The target was a Rap1a immunity protein domain-containing protein from Pseudomonadota. Its binding site was a largely helical surface bearing hydrophobic and aromatic side chains, bordered by loops and charged residues. Every structure and binding outcome described here was computed rather than measured.

Target sequence: MGKCYRTVWLLGIGLLAGSAAVAAETGQNGASLLQMCSGADKVRVLSVMCHSYSNGFIEATRFHAANGAKVGKAFCLSQADHARLPAEVVNWLQVHPEQAKEPAAAVLHQVLVARFPCKK

Starting binder, an 85-residue minibinder with three helices: DDYEKLFFLFFQFFKNMVRDVAEYFGEYPVSDENKKEFIQRQKNYFLKYFVEFFDDEDEEGLEELRRMLNVFVFLRYIRRFDRKR

Modelled complex:
């Protein structure tokens, strides 16, 4: 019975209280996702952020599905699709500006489902 | 900028990503063992992209970054940044 709740609990016991709390208290939302993915072609830091967030979510979805968890609507990306994902995120949020306040993971899932559907 | 500041930025981003994904999938109907594997996969994924950022020129730096992400030395870096308010 691992007490790894602290790890999932975002480093446990509230040891992050203080200066690091800004990042720990606020998650990414549509606005921040738009910002990092808009710059993904021009700024290496933003490219790393956009791609690592997006691929981390995709891998988490695959992991949870493989372990029998309910992961919502399916999406399918080829190797080549990963390269255009930042642009698809940007285009999506430009059309759906109301999602700027939504959690970034929820926005990303909608983009993946809408723009990278699985074949029947 | 400063290598340590950039590392801290990416670490905070990594923590936020893990939290966002955990919250999105709710209470994760998976075992505690599977949660550990999930965290390890996310760390490996982050290291892959973080390494690409540094162009793989500094193998010692890359190994130290990997250790910092996997061991408690990491907490020491956080304390250094927290003390500089």
């Amino acid at each position: 019975m691992g007490k790894c709740y602290r790890t999932v609990w975002l480093l446990g016991i509230g040891l992050l209280a203080g200066s690091a709390a800004v990042a720990a208290e606020t998650g990414q939302n549509g606005a921040s996702l738009l910002q990092m993915c808009s710059g993904a072609d021009k700024v290496r830091v933003l490219s790393v952020m956009c791609h690592s967030y997006s691929n981390g979510f995709i891998e988490a979805t695959r992991f949870h599905a493989a372990n029998g968890a309910k992961v919502g609507k399916a999406f399918c990306l080829s190797q080549a699709d990963h390269a255009r994902l930042p642009a698809e995120v940007v285009n999506w949020l430009q059309v759906h500006p109301e999602q700027a306040k939504e959690p970034a993971a929820a926005v990303l899932h909608q983009v993946l489902v809408a723009r990278f559907p699985c074949k029947k | 900028d400063d290598y340590e500041k950039l590392f801290f930025l990416f670490f905070q981003f990594f923590k936020n990503m893990v939290r966002d994904v955990a919250e999105y999938f709710g209470e994760y109907p998976v075992s505690d063992e599977n949660k550990k594997e999930f965290i390890q996969r996310q760390k490996n994924y982050f290291l892959k992209y973080f390494v690409e950022f540094f162009d793989d020129e500094d193998e010692e730096g890359l190994e130290e970054l990997r250790r910092m992400l996997n061991v408690f030395v990491f907490l020491r870096y956080i304390r250094r940044f927290d003390r500089k308010r």

Each variant was compared with its parent, the best design up to that point.

The first variant was L6F+D20S, both in helix 1. Binder L6 grazed target V45, while D20 lay against target G27 and Y53 and hydrogen-bonded to Y53 and the Q28 backbone. Predicted affinity went down. No reliable binding mode emerged. Serine may have been too short to replace the carboxylate's hydrogen bonds, although the bulkier residue at position 6 could also have contributed.

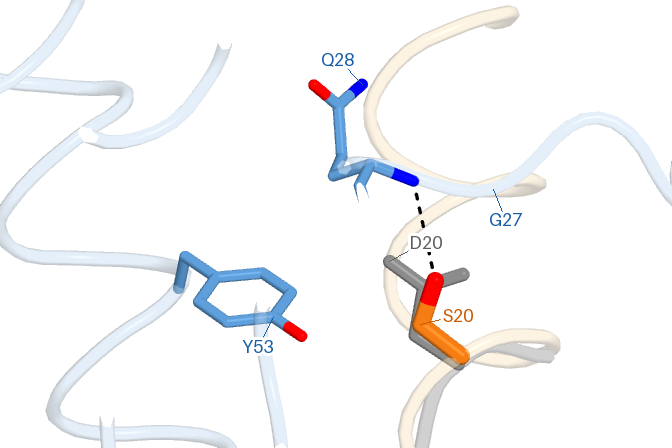
D20S beside target G27, Q28 and Y53, with the old side chain in gray, the new one in orange and target residues in blue. Each close-up shows one of several predicted models, with close polar atoms joined by dashes; the text counts only contacts that most of the models share.

R19A shortened a helix 1 arginine that brushed the target loop from A24 to G27. The modelled result was parity with the parent, which was retained. The alanine made no lasting contact, and the binder moved, losing the hydrogen bond from its F53 backbone to target R44. The arginine appeared dispensable.

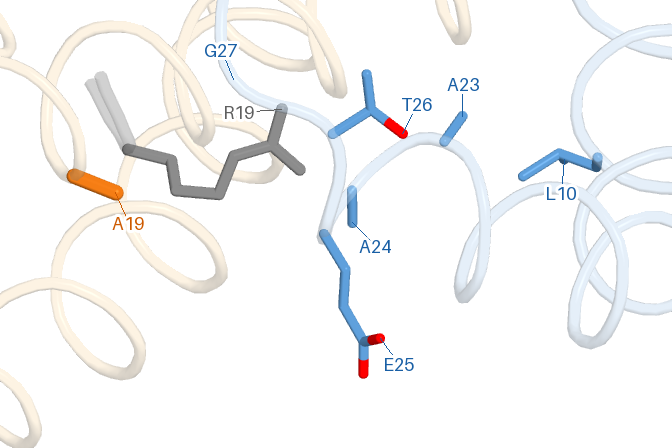
R19A near target A23, A24, E25, T26 and G27.

In F25A+D82N, binder F25 in helix 1 had nestled among target F57, A60, T61, H64 and V71, whereas D82 in helix 3 had no regular partner. The pair was predicted to reduce binding, and the complex could not be modelled with confidence. Removing a ring from a well-filled patch was the likelier cause, though neither swap was tested alone.

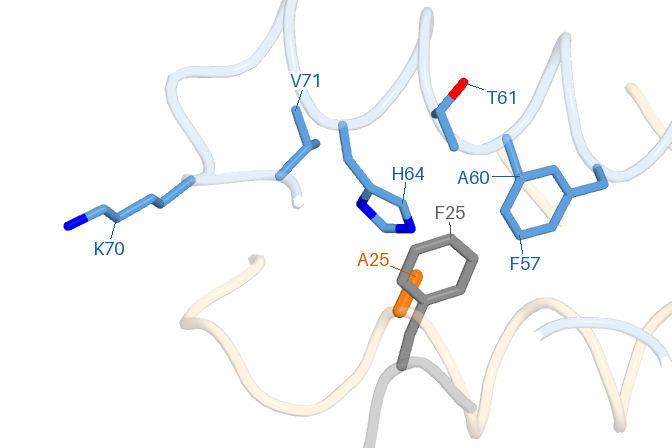
F25A among target F57, A60, T61, H64 and V71.

Q12I+F53Q altered binder Q12 in helix 1, which touched target A23, and F53 in helix 2, which rested on target R44, V45 and V48. Computed affinity did not depart from the parent's, and the swaps were dropped. In a shifted complex, I12 met target A24, while Q53 kept R44, V48 and the backbone hydrogen bond but lost V45. Binder Y49 also left target S52. Position 53 seemed not to require a ring.

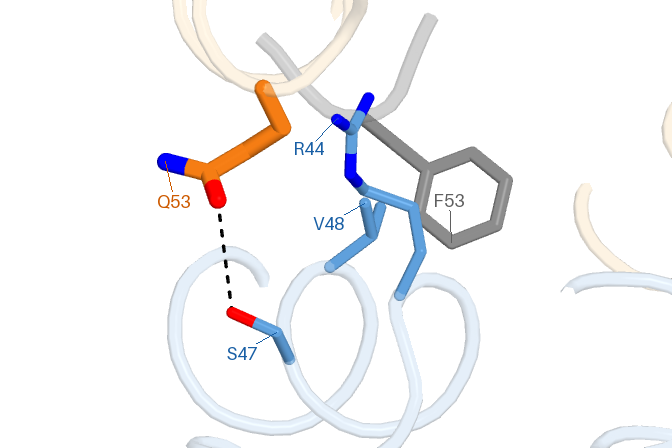
F53Q near target R44, S47 and V48, with the old binder laid onto the new pose.

E37K reversed the charge of a helix 2 residue lying against target F63. The variant was expected to bind about as strongly as the parent and was not kept. The lysine only skimmed F63, and as the binder resettled, its R41 left that ring and its Q42 lost a hydrogen bond to the target G56 backbone. These contacts apparently contributed little.

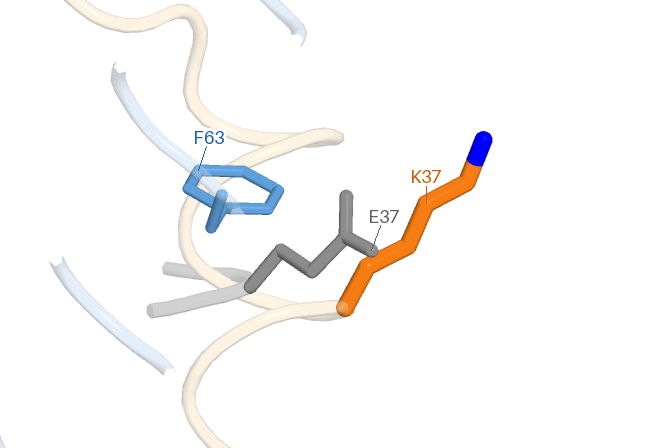
E37K beside target F63.

Y24H+Y28S replaced two binder tyrosines. Y24 in helix 1 contacted target F57, A105, A106 and H109, hydrogen-bonding to the last, and Y28 in the following loop leaned on target H64. The prediction was no change in affinity, so the parent stood. With the binder repositioned, H24 preserved the hydrogen bond and every partner except A106, while S28 just reached target H64 and A69. A smaller polar ring seemed able to do the work of Y24.

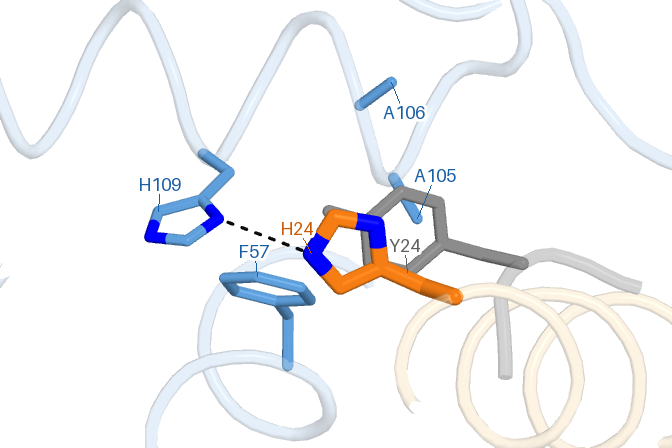
Y24H with target F57, A105, A106 and H109.

R19S+F53H returned to the binder arginine skirting target A24 to G27 and the phenylalanine over target R44, V45 and V48. Predicted affinity held steady, and neither swap was adopted. S19 made no stable contact, and H53 retained only the backbone hydrogen bond to R44. The binder moved: its F10, D20 and E37 lost packing against target V45, Y53 and F63, respectively, while its F38 reached target E59, its Y49 reached V48, and its D58 formed a salt bridge with R44. These gains and losses may have balanced.

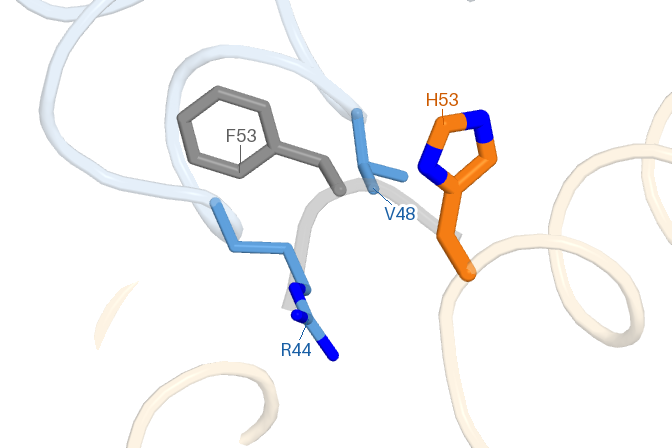
F53H near target R44 and V48, with the old binder laid onto the new pose.

L6G+F13A trimmed two helix 1 side chains. Binder L6 lay at the fringe of target V45, and F13 sat against target M36, M49 and Y53. The computed result was a loss relative to the parent, with no dependable placement of the binder. Alanine probably left the hydrophobic patch unfilled, and glycine may also have weakened the helix.

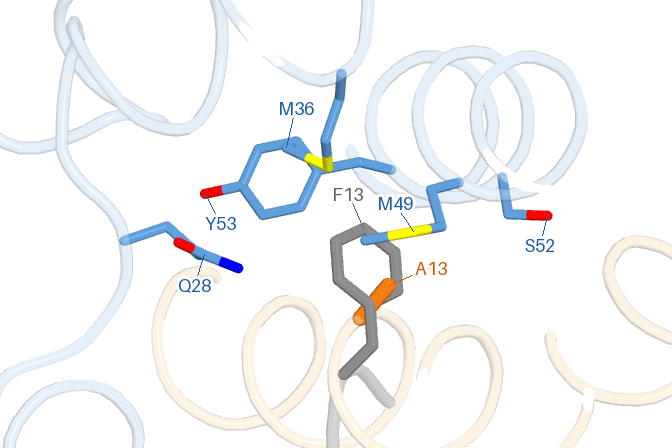
F13A facing target M36, M49 and Y53.

Q12K+F53Y changed the binder residue touching target A23 and added a hydroxyl to the ring over target R44, V45 and V48. The pair had no appreciable predicted effect on binding and was set aside. After some rearrangement, K12 had no consistent partner, and binder Y53 kept R44, V48 and the backbone hydrogen bond. Both positions again looked permissive.

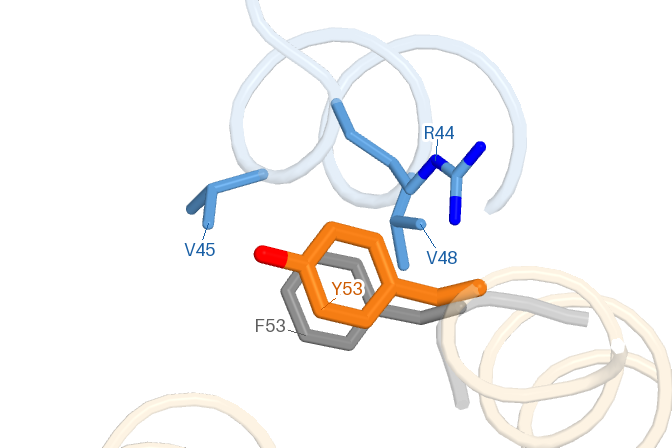
F53Y with target R44, V45 and V48.

R85T replaced the binder's last residue, which had no sustained contact with the target. Modelled affinity matched that of the parent, which remained in place. The threonine was equally uninvolved, consistent with a tail outside the interface, although the binder shifted and its Q42 lost the hydrogen bond to target G56.

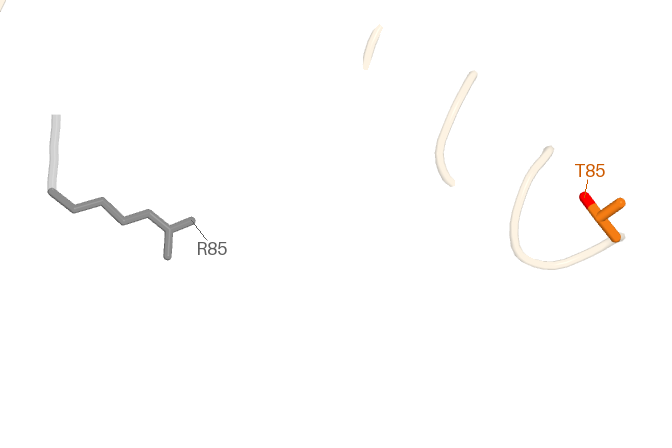
R85T, with the old binder laid onto the new pose and no target residue close enough to be drawn.

F54Y added a hydroxyl to a helix 2 ring that only glanced off target R44. This variant was predicted to bind more strongly and became the parent. Y54 itself made no persistent contact, but the binder settled differently, bringing its P29, F46 and E64 against target H64, S52 and V45, respectively. Binder F10 left target V45, F25 left target A60, and the F53 backbone hydrogen bond to R44 disappeared. The benefit was presumably indirect, and the contacts did not establish its cause.

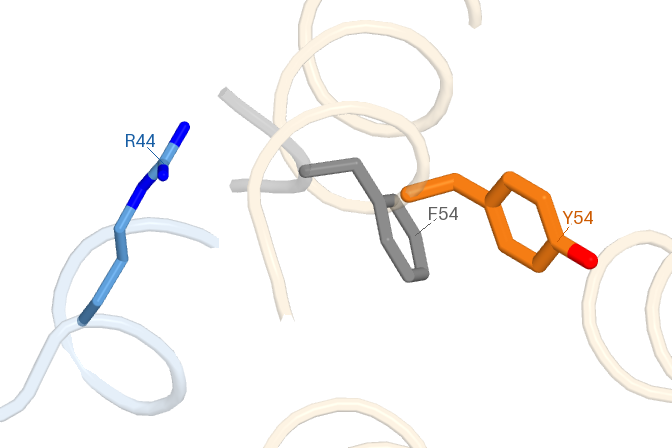
F54Y near target R44.

F13N+M17F altered neighbouring turns of helix 1, where binder F13 contacted target M36, M49 and Y53, and M17 contacted target Y53 and G56. The predicted outcome was a large loss of affinity, and no credible complex was obtained. Asparagine, like alanine earlier, probably could not replace a large hydrophobic ring at position 13. A rigid phenylalanine at 17 may also have crowded the target helix.

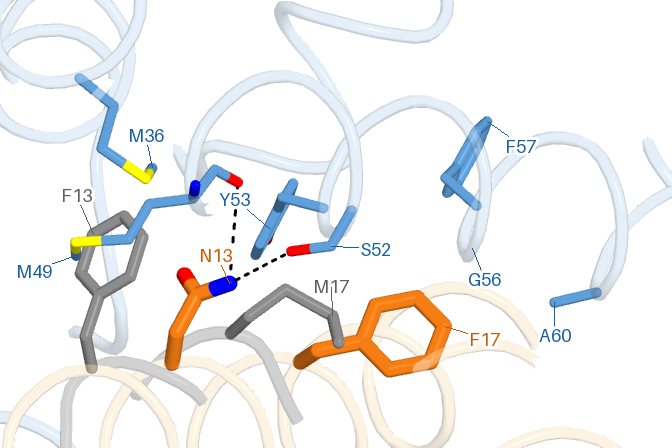
F13N+M17F opposite target M36, M49, Y53 and G56.

In F10V+R85E, binder F10 in helix 1 had rested on target V48, and R85 lay outside the interface. Predicted affinity fell sharply, leaving the binding mode unresolved. Since position 85 had tolerated threonine, suspicion fell on valine, which has a shorter reach and is less favorable in helices. An effect of the charge reversal was not excluded.

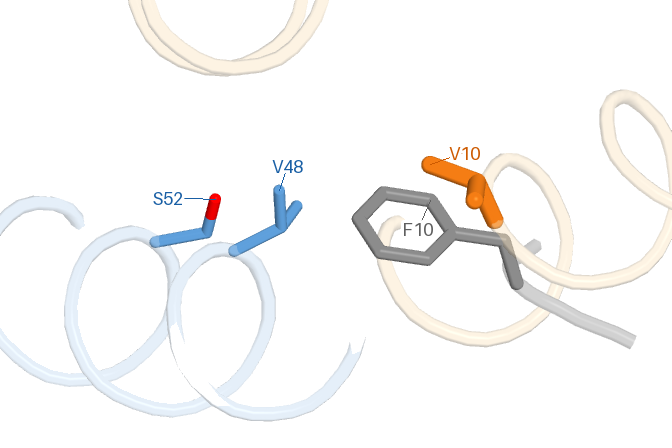
F10V near target V48 and S52.

E57Y+L65K changed binder E57, a loop residue that lay against target R44 and formed a salt bridge with it, and L65 in helix 3, which contacted target V45 and M49. The modelled result was a large loss relative to the parent, without a trustworthy pose. Either swap could explain it, since one removed a charge pair and the other placed a charge against a hydrophobic surface.

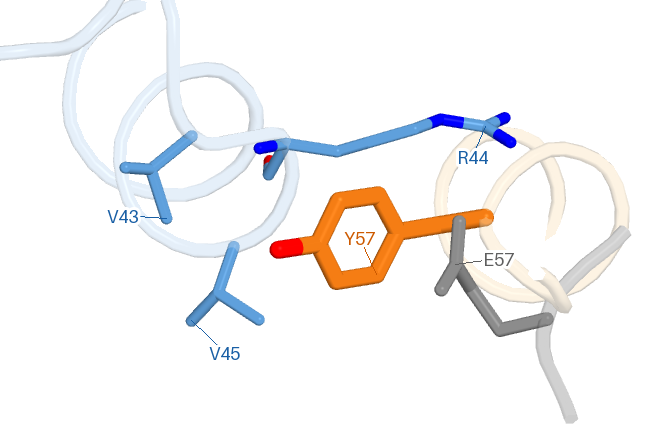
E57Y near target V43, R44 and V45, with the variant laid onto the earlier design's pose.

Y49Q+F81E replaced binder Y49 in helix 2, which contacted target H51 and S52 and hydrogen-bonded to N55, and F81 in helix 3, which had no regular target partner. The pair was predicted to enhance binding, and both swaps were carried forward. Q49 only brushed target V48 and S52, and E81 stayed clear of the target. As the binder moved, its P29 left target H64, and its E37 and R41 left F63. The contacts did not explain the gain, which could not be assigned to either swap.

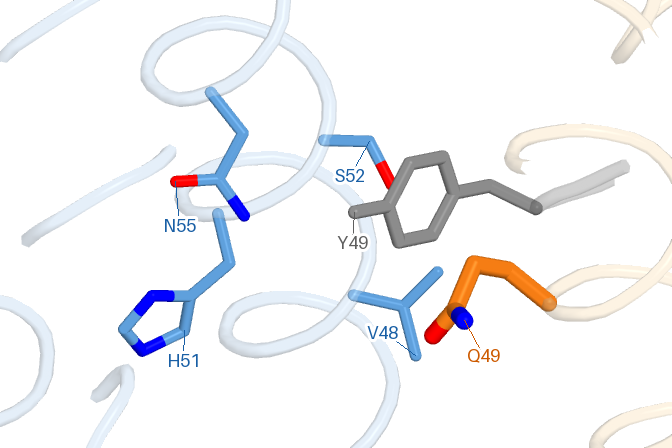
Y49Q near target V48, H51, S52 and N55.

Y45A+F53Y changed two helix 2 residues: binder Y45, against target S52 and N55, and F53, against target R44, V45 and V48. Computed affinity improved, making this variant the parent. In the adjusted complex, A45 had no lasting contact, and binder Y53 lay on target R44 and V45. Less bulk at 45 may have let the helix seat better. F53Y had been part of a neutral pair earlier, but on a different parent, so the credit remained uncertain.

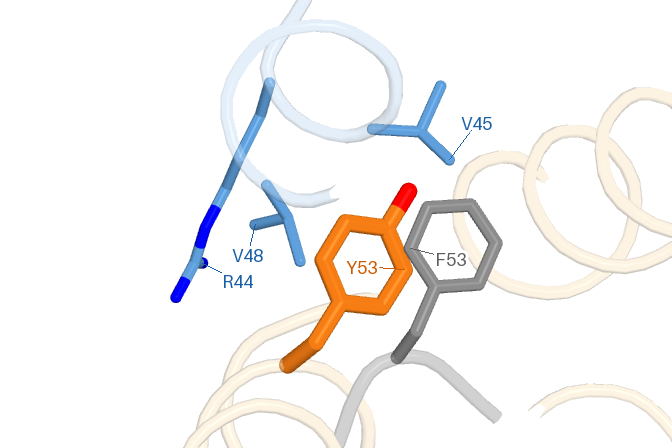
F53Y with target R44, V45 and V48.

N34Y+Y77E replaced binder N34 in helix 2, which lightly touched target F63 and N67, and Y77 in helix 3, which had no stable target contact. The variant was predicted to bind far less strongly than the parent and was discarded. No convincing complex formed, and the sparse original contacts did not explain why. Crowding at 34 or a disturbance of the binder's fold at 77 was possible.

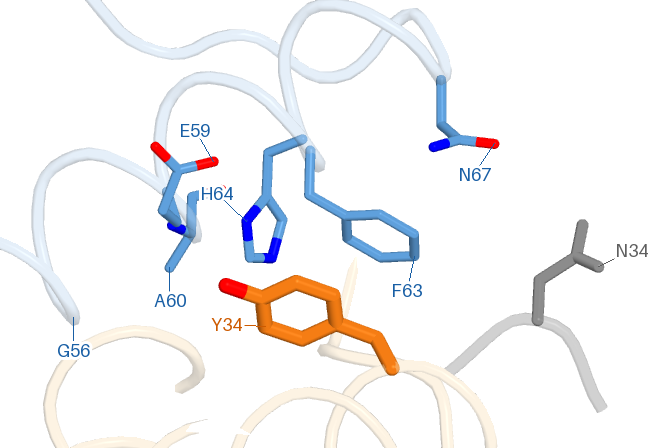
N34Y near target F63, H64 and N67, with the variant laid onto the earlier design's pose.

The best design carried Y45A+Y49Q+F53Y+F54Y+F81E. It was predicted to bind far better than the starting binder, with a confidently modelled interface.

Final sequence: DDYEKLFFLFFQFFKNMVRDVAEYFGEYPVSDENKKEFIQRQKNAFLKQFVEYYDDEDEEGLEELRRMLNVFVFLRYIRREDRKR

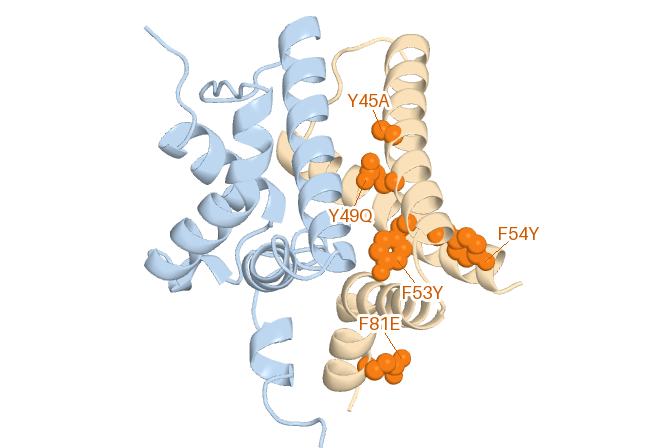
The final complex, with the target in pale blue, the binder in pale orange and side chains that differ from the start as orange spheres.

Overall, the predictions favored a helix 1 face with large hydrophobic side chains: binder F10 on target V48, F13 on M36, M49 and Y53, and F25 on F57, T61, H64 and V71. Binder M17 and V21 filled the space between them. Polar anchoring came from binder D20, hydrogen-bonded to target Q28 and Y53, and from a ring at 24, tyrosine or histidine, hydrogen-bonded to target H109.

At the other side of the site, the favored design paired acidic binder D56 and E57 with target R44. Hydrophobic L65, M68 and F72 in helix 3 covered the surface running from target V45 and L46 to M36 and M49, although positions 56, 68 and 72 were never varied. Along helix 2, binder F38 lay on target F63 and F46 on S52. The predictions favored tyrosine at binder 54 and, with their partner swaps, smaller residues at 45 and 49, while positions 12, 19, 37 and 53 were tolerant.

The predictions argued against shrinking binder F10, F13 or F25, removing the acid at 20 or 57, placing a charge at 65, or combining N34Y with Y77E. Each of these warnings came from paired swaps, so the responsibility of any single residue remained an inference.